# Nanobody variants against an Enterococcus DUF2969 family protein

Target, a DUF2969 family protein from Enterococcus: MAKKNKDIQVQIQDAQKQVNGKTIEVIQLVIGKKIIGELIPDGKNFQIFVDGNSLGAAKSLDDGIEAVIRNWNLHD

Starting nanobody (numbered sequentially, not by an antibody scheme): EVQLVESGGGLVQPGRSLTLSCAASGFTYSYNLVGWYRQAPGKQRELVAAILYNVLVYADSVKGRFTISRDNAKNSIYLQMNSLRPEDTALYYCAAWVRALDEHYWGQGTQVTVSS

A model of the two together, with the target as the first chain:
């Protein structure tokens, strides 16, 4: 059984992206230098993206964070 | 009944440390996303740190200075805040997303003031 010495640390940060000439606000979840997921505020909801693929919408920031972490756990 | 009770806030000088605690009742932390948010006057509430399983999430502004931890036996989470700065001044809220109930729960908040 592999020894587990460390928790996994994810940084959450605000960023801006250009999409079709518009600047949009994006919330990024990052491990090290890799963005493992992004959340884009959309009214009361957050659109969830991983590797450019939509995973649907989250009802809250917490739901979005959980969805990204679950997706990452299943595929990485 | 789900309850979250924060403690540990106070007035401290820059560069000092504080530990916030949040005890939960009515659900267990071990399977739920739980964490800390803060709100400074005139600003929106922002995520500070959260924990789910062995995954720790930190806001960029606090990484390296703050550490979130969980004690499942005491059903509590903690925020160790080191190297405090005046911009860390805020009302700090404990929060939990209880998936079985499809509800978010918030504490009343504990004030942290960092001032010379």
């Amino acid at each position: 059984m592999a020894k587990k010495n460390k928790d996994i640390q994810v940084q959450i940060q605000d960023a801006q992206k250009q999409v079709n000439g518009k600047t949009i606000e994006v919330i990024q979840l990052v491990i090290g230098k890799k963005i493992i997921g992004e959340l884009i505020p959309d009214g009361k909801n957050f659109q969830i993206f991983v590797d450019g693929n939509s995973l649907g919408a989250a009802k809250s920031l917490d739901d979005g964070i959980e969805a990204v972490i679950r997706n990452w756990n299943l595929h990485d | 009944e789900v309850q979250l009770v924060e403690s540990g806030g106070g007035l401290v000088q820059p560069g000092r440390s504080l530990t916030l605690s949040c005890a939960a009742s009515g659900f267990t932390y071990s399977y739920n996303l739980v964490g800390w948010y803060r709100q400074a006057p005139g600003k929106q509430r922002e995520l500070v740190a959260a924990i789910l399983y062995n995954v720790l999430v930190y806001a960029d502004s606090v990484k390296g200075r703050f550490t979130i931890s969980r004690d499942n036996a005491k059903n509590s989470i903690y925020l160790q805040m080191n190297s405090l700065r005046p911009e860390d001044t805020a009302l700090y809220y404990c929060a939990a997303w209880v998936r079985a109930l499809d509800e978010h729960y918030w504490g009343q908040g504990t004030q942290v003031t960092v001032s010379s």

All structures and outcomes described here are computed, and none has been measured.

1. R99K+D102R, in CDR3, leaves predicted affinity about where it is in the starting design. Salt bridges from binder R99 to target E66 and from binder D102 to target K59 give way to marginal contacts. Moving R99's charge away from the similarly charged target R70 may offset the loss. The starting design is retained.

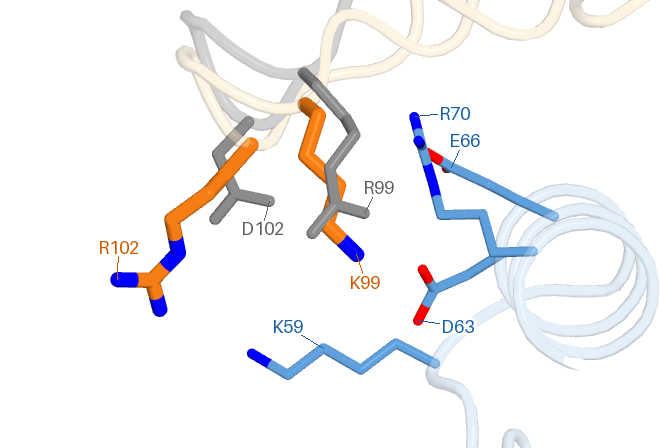
R99K+D102R near target K59, D63, E66 and R70, with old side chains in gray, new ones in orange and target residues in blue. In every panel, a dashed line is a polar contact in that particular model; the description keeps to bonds found in a majority of the models.

2. N54V, in CDR2, is predicted to weaken binding greatly. Binder N54 forms a backbone hydrogen bond with I8 on a target strand, whereas the mutant cannot be placed reliably on the target. Valine, branched close to the backbone, may suit the local conformation less well than asparagine.

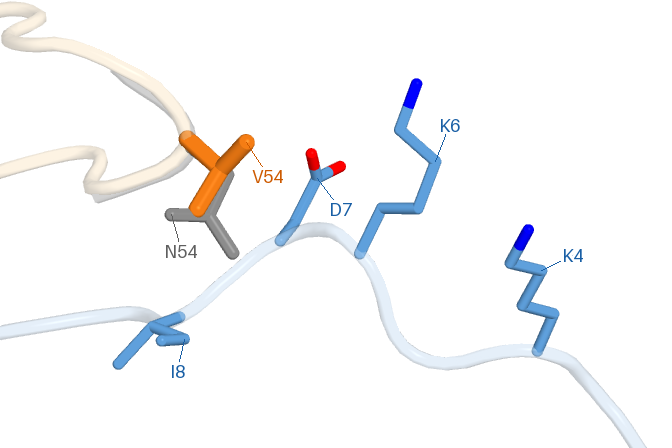
N54V beside target K4, K6, D7 and I8.

3. Y53G+H104N is predicted to boost binding greatly, giving the best design so far. In CDR3, H104 hydrogen-bonds to target S60 and rests against D62; the smaller N104 hydrogen-bonds to both. In CDR2, glycine removes a tyrosine that only grazes target R70, and framework Y37 gains contact with target L61. Better polar pairing or a more flexible CDR2 could contribute, but this design does not separate them.

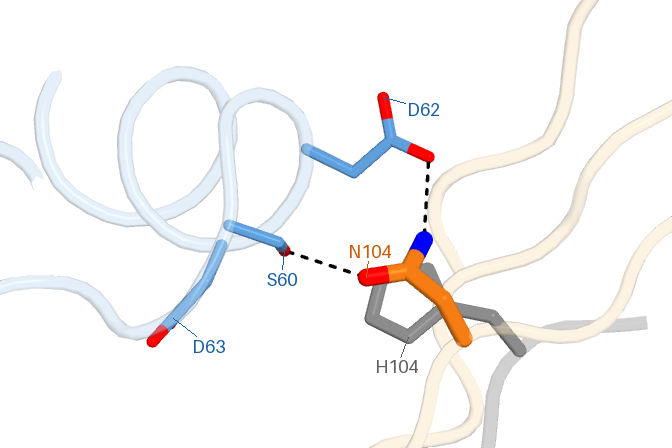
H104N beside target S60, D62 and D63.

4. With Y31E, in CDR1, predicted affinity rises, and the mutation is carried forward. The tyrosine has no persistent target contact, while E31 forms a backbone-mediated hydrogen bond with target R70. A negative charge near that arginine may also help, although no salt bridge appears.

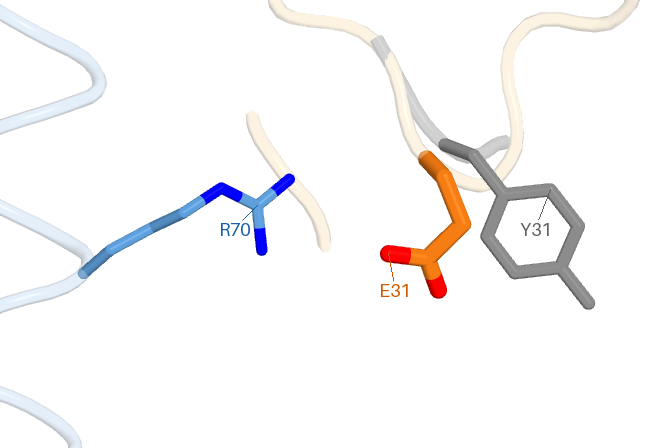
Y31E beside target R70.

5. L52N is predicted to destabilize the complex severely. This CDR2 leucine lies against E66 and I69 on the target helix, which asparagine hardly reaches. The hydrogen bonds from binder E31 to target R70 and from binder W97 to target E66 also disappear. The helix face probably needs nonpolar cover that a polar amide cannot supply.

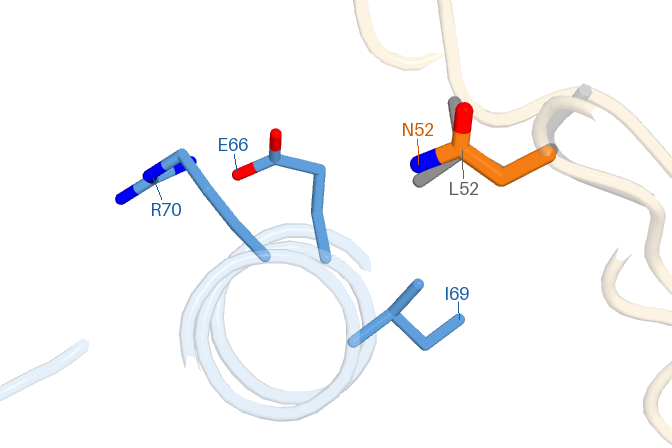
L52N beside target E66, I69 and R70.

6. V57I+Y58H, in CDR2, makes little difference to predicted binding and is not kept. Isoleucine preserves valine's packing against target V10 and I12. H58 retains the backbone pairing with those residues and adds a backbone-mediated hydrogen bond to target Q11. Main-chain bonding seems to matter more at binder position 58 than the identity of the ring.

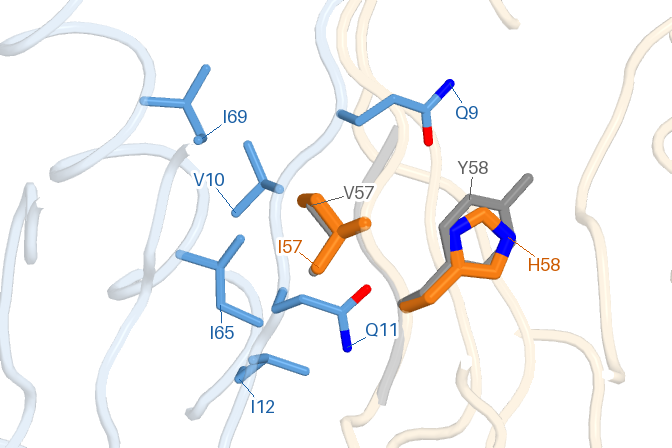
V57I+Y58H with target Q9, V10, Q11, I12, I65 and I69.

7. The V57M+R99K design is expected to be a much weaker binder than the best design so far. Binder V57 sits against target V10 and I12, and binder R99 pairs with target E66, but the mutant has no dependable binding geometry. Since R99K is tolerated alongside D102R in design 1, the longer methionine is the likelier cause, though it is not tested alone.

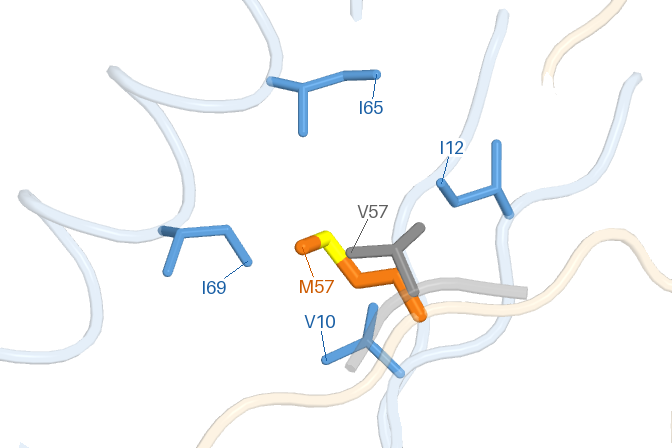
V57M among target V10, I12, I65 and I69.

8. N54V+A95H is predicted to diminish binding. Binder V54 keeps the backbone bond to target I8 but lacks the hydrogen bond that N54 now makes to the backbone of target K6. In CDR3, H95 packs and hydrogen-bonds with target D62, which alanine scarcely touches, yet binder E31, Y37 and V57 all lose contacts. The result agrees with design 2 in favoring asparagine, without isolating either mutation.

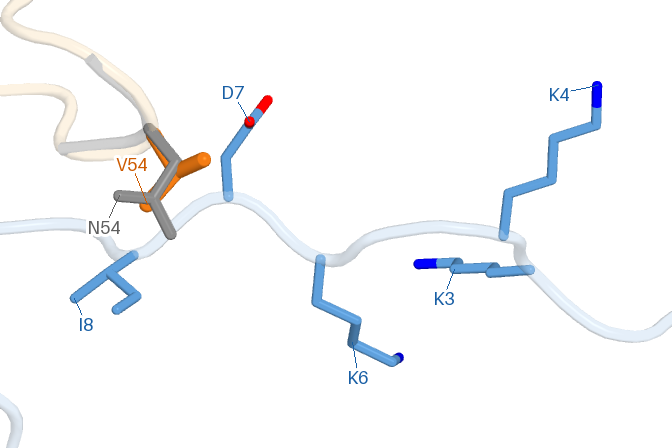
N54V beside target K3, K4, K6, D7 and I8.

9. Predicted affinity falls with V57I+N104H. Binder I57 contacts target I12 and I69 instead of V10 and I12. The restored histidine keeps its hydrogen bond to target S60 but only leans on D62, and binder E31 loses its bond to target R70. Together with designs 3 and 6, this suggests that asparagine's bond to target D62 is useful.

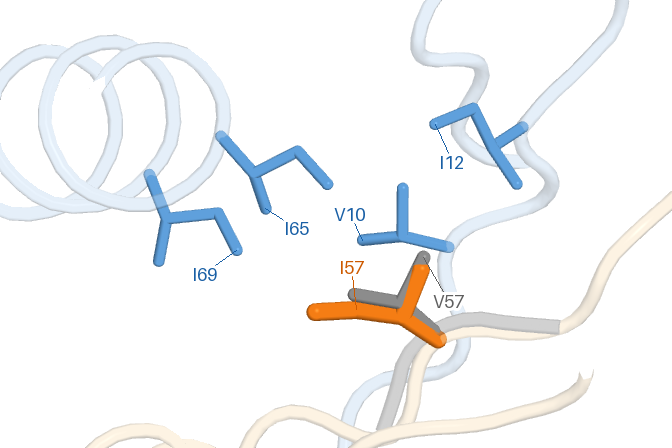
V57I among target V10, I12, I65 and I69.

10. V57L alone is predicted to weaken binding. Leucine keeps contact with target V10 and reaches L29, I65 and I69, but leaves I12. Touching more nonpolar residues brings no predicted benefit here, perhaps because compact valine fits between the target's strand and helix with less strain.

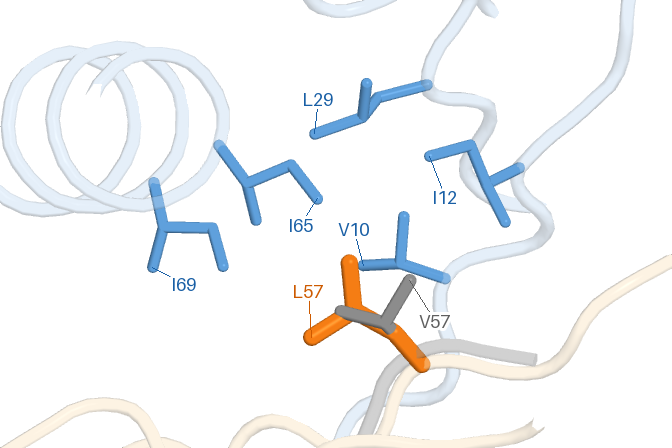
V57L among target V10, I12, L29, I65 and I69.

11. With L56D+V57L, predicted affinity falls steeply. Binder L56 lies against target D7 and pairs through its backbone with I8 and V10, next to the nonpolar contacts of binder V57. No reliable arrangement emerges for the mutant. The loss is larger than for V57L alone, plausibly because aspartate repels target D7 and disturbs the strand pairing.

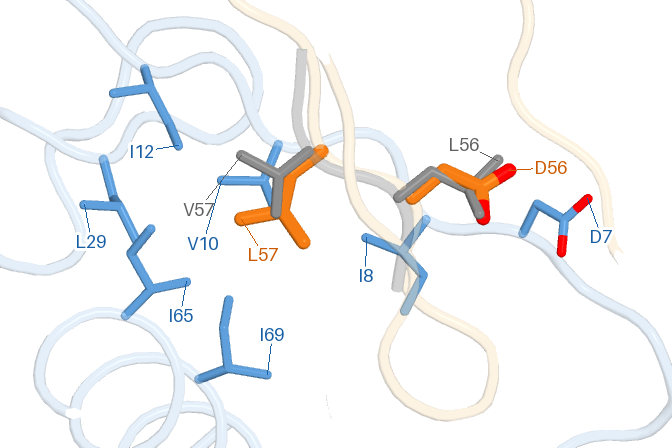
L56D+V57L with target D7, I8, V10, I12, L29, I65 and I69.

12. W97Q, in CDR3, is predicted to destabilize the complex. Tryptophan spreads over target K59, D62, D63 and E66 and hydrogen-bonds to E66. Glutamine offers only a hydrogen bond to target D63, and binder N104 loses its bond to target D62. A small amide apparently cannot replace the ring's broad surface.

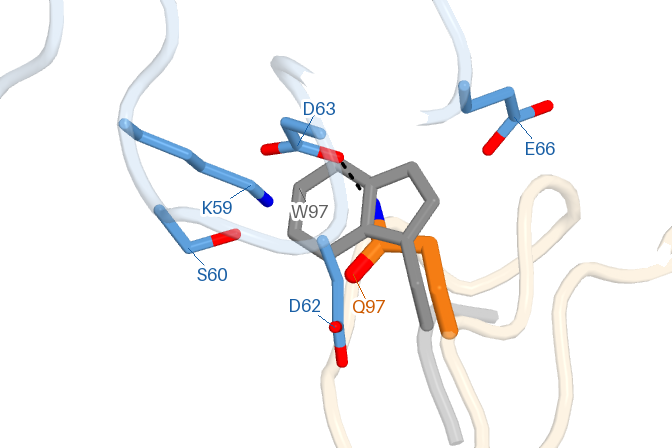
W97Q beside target K59, S60, D62, D63 and E66.

13. The R99G design is expected to be a weaker binder. Glycine gives up the salt bridge to target E66, while binder L52 and W97 lose packing against target E66 and K59, respectively. Arginine therefore seems useful on balance despite nearby target R70, perhaps partly by supporting neighboring contacts.

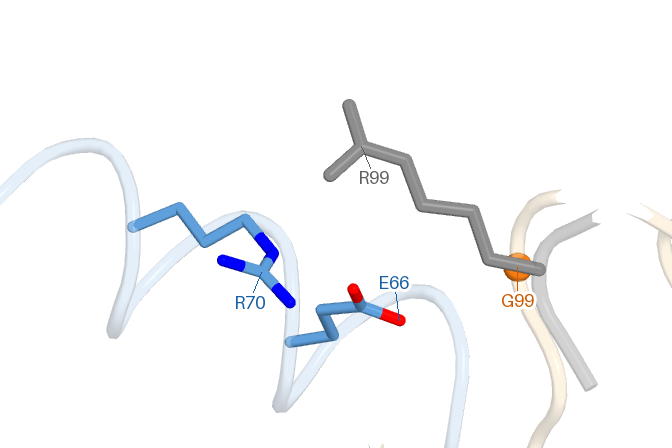
R99G beside target E66 and R70.

14. A100S leaves predicted binding essentially unchanged and is not adopted. Neither alanine nor serine makes a lasting target contact from this CDR3 position, so the added hydroxyl presumably has little to act on.

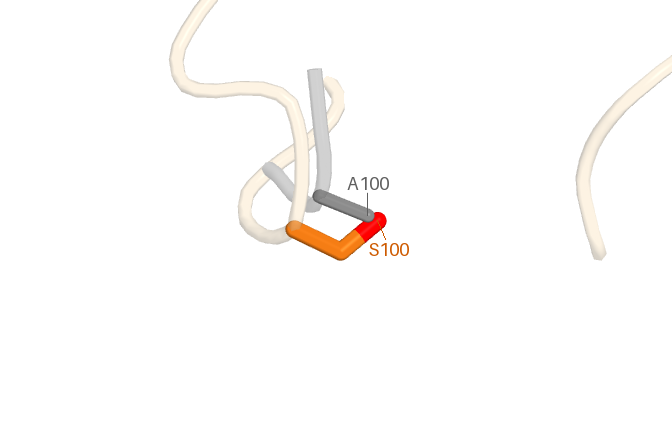
A100S, with no target residue close enough to be drawn.

15. Y58F+D102Q is predicted to strengthen binding and becomes the best design so far. Binder F58 lacks the tyrosine hydroxyl but keeps the backbone bonds to target V10 and I12. Binder Q102 merely brushes target K59, where aspartate packs and forms a salt bridge. These contacts do not explain the gain, and neither mutation can be credited alone.

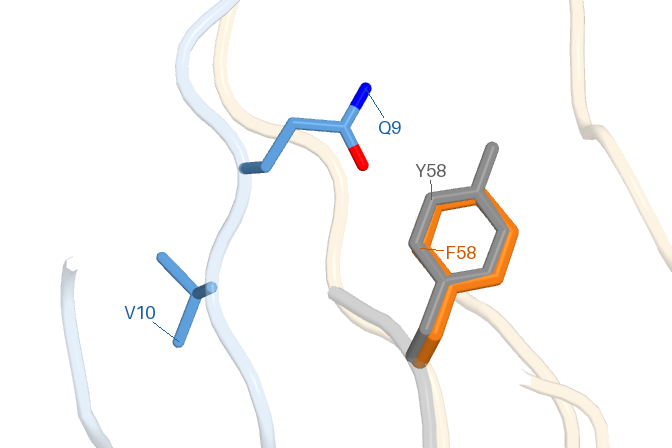
Y58F beside target Q9 and V10.

16. V57F+R99N is predicted to diminish binding sharply. The mutant cannot be positioned with confidence, so its contacts are unknown. Phenylalanine may be too bulky for valine's place against target V10 and I12, while asparagine cannot reproduce arginine's salt bridge to target E66. Both readings agree with the single mutations in designs 10 and 13.

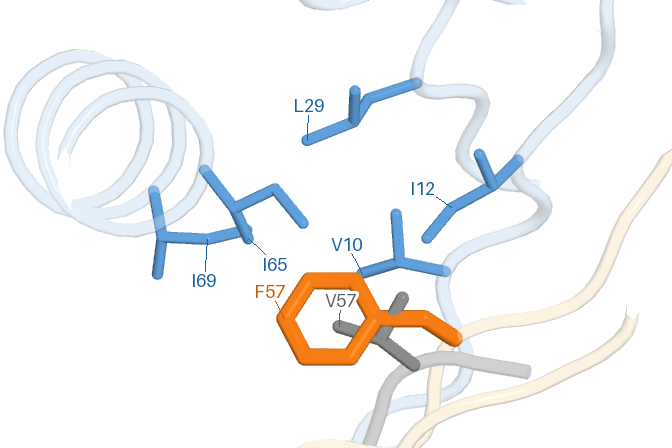
V57F among target V10, I12, L29, I65 and I69.

17. V55I+R99W is expected to yield a weaker binder. In CDR2, V55 spans target I8 and I69, whereas isoleucine contacts I69 and W72 and leaves the strand. Binder W99 loses arginine's salt bridge to target E66 and its packing against E66 and R70. Either change could account for the decline.

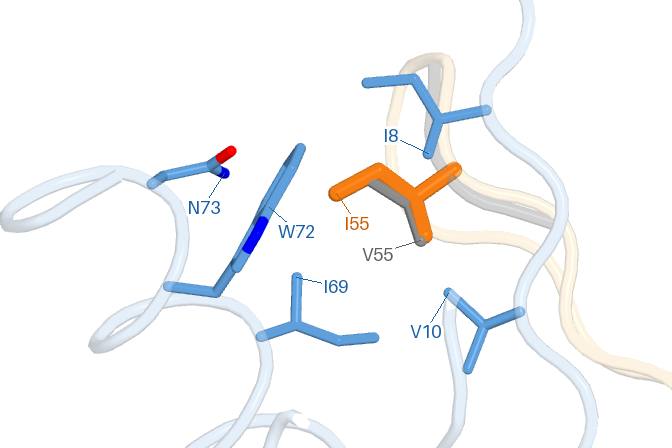
V55I among target I8, V10, I69, W72 and N73.

18. L33W+N104R is predicted to destabilize the complex greatly. In CDR1, L33 contacts target D62 and I65, while tryptophan extends along the helix over I65, E66 and I69. Binder R104 trades hydrogen bonds to target S60 and D62 for a salt bridge to D63. Binder Y37, L47 and L52 lose packing against target L61, I12 and I69, respectively, suggesting that the added bulk unseats the nanobody.

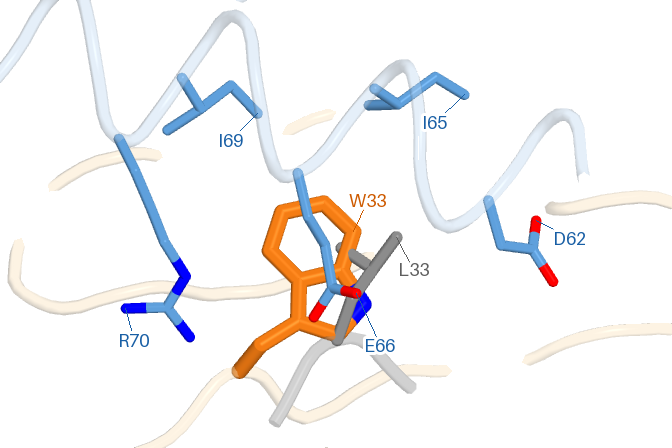
L33W beside target D62, I65, E66, I69 and R70.

19. With N104R alone, predicted affinity falls far below that of the best design so far. Arginine forms a salt bridge with target D62 but loses the hydrogen bond to S60. Binder Y37, L47 and V57 also lose contact with target L61, I12 and V10, respectively. Complementary charge apparently cannot compensate for an oversized side chain here, and the separate effect of L33W in design 18 remains unknown.

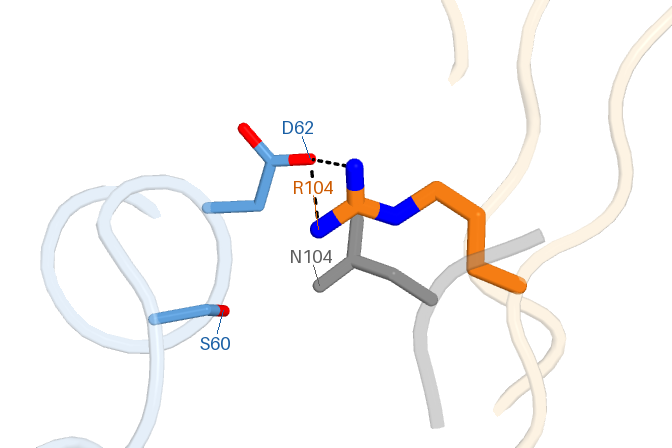
N104R beside target S60 and D62.

The best design overall is design 15, which carries Y31E+Y53G+Y58F+D102Q+H104N. It is expected to be a much stronger binder than the starting nanobody, and its interface is modelled with confidence.

Final sequence: EVQLVESGGGLVQPGRSLTLSCAASGFTYSENLVGWYRQAPGKQRELVAAILGNVLVFADSVKGRFTISRDNAKNSIYLQMNSLRPEDTALYYCAAWVRALQENYWGQGTQVTVSS

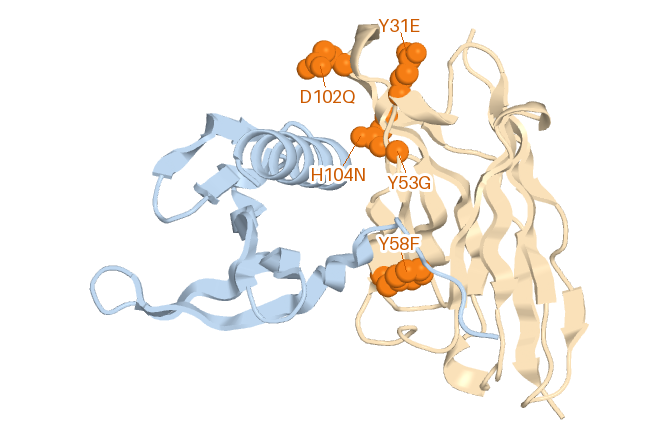
The whole final complex, with the target in pale blue, the binder in pale orange and side chains that differ from the start as orange spheres.

The predictions favor a binder whose CDR2 backbone, at positions 54, 56 and 58, pairs with the target strand at I8, V10 and I12. Along this binder segment they prefer asparagine at 54, compact valines at 55 and 57, and leucine over aspartate at 56, while 58 accepts several aromatic rings. Nonpolar binder L33 and L52 cover the target helix. Framework residues extend the interface, with Y37 against target L61 and D62, L47 against target I12, and D60 and K63 bonded to target Q11.

Against the acidic residues of the target helix, the predictions favor a broad tryptophan at binder position 97, a positive residue at 99 and a small hydrogen-bonding asparagine at 104. Glutamate is preferred to tyrosine at 31, near target R70, while the salt bridge from 102 appears dispensable. They disfavor asparagine at 52, valine at 54, negative charge at 56, longer or bulkier side chains at 57 (isoleucine possibly excepted) and arginine at 104, where a new salt bridge comes with lost packing elsewhere.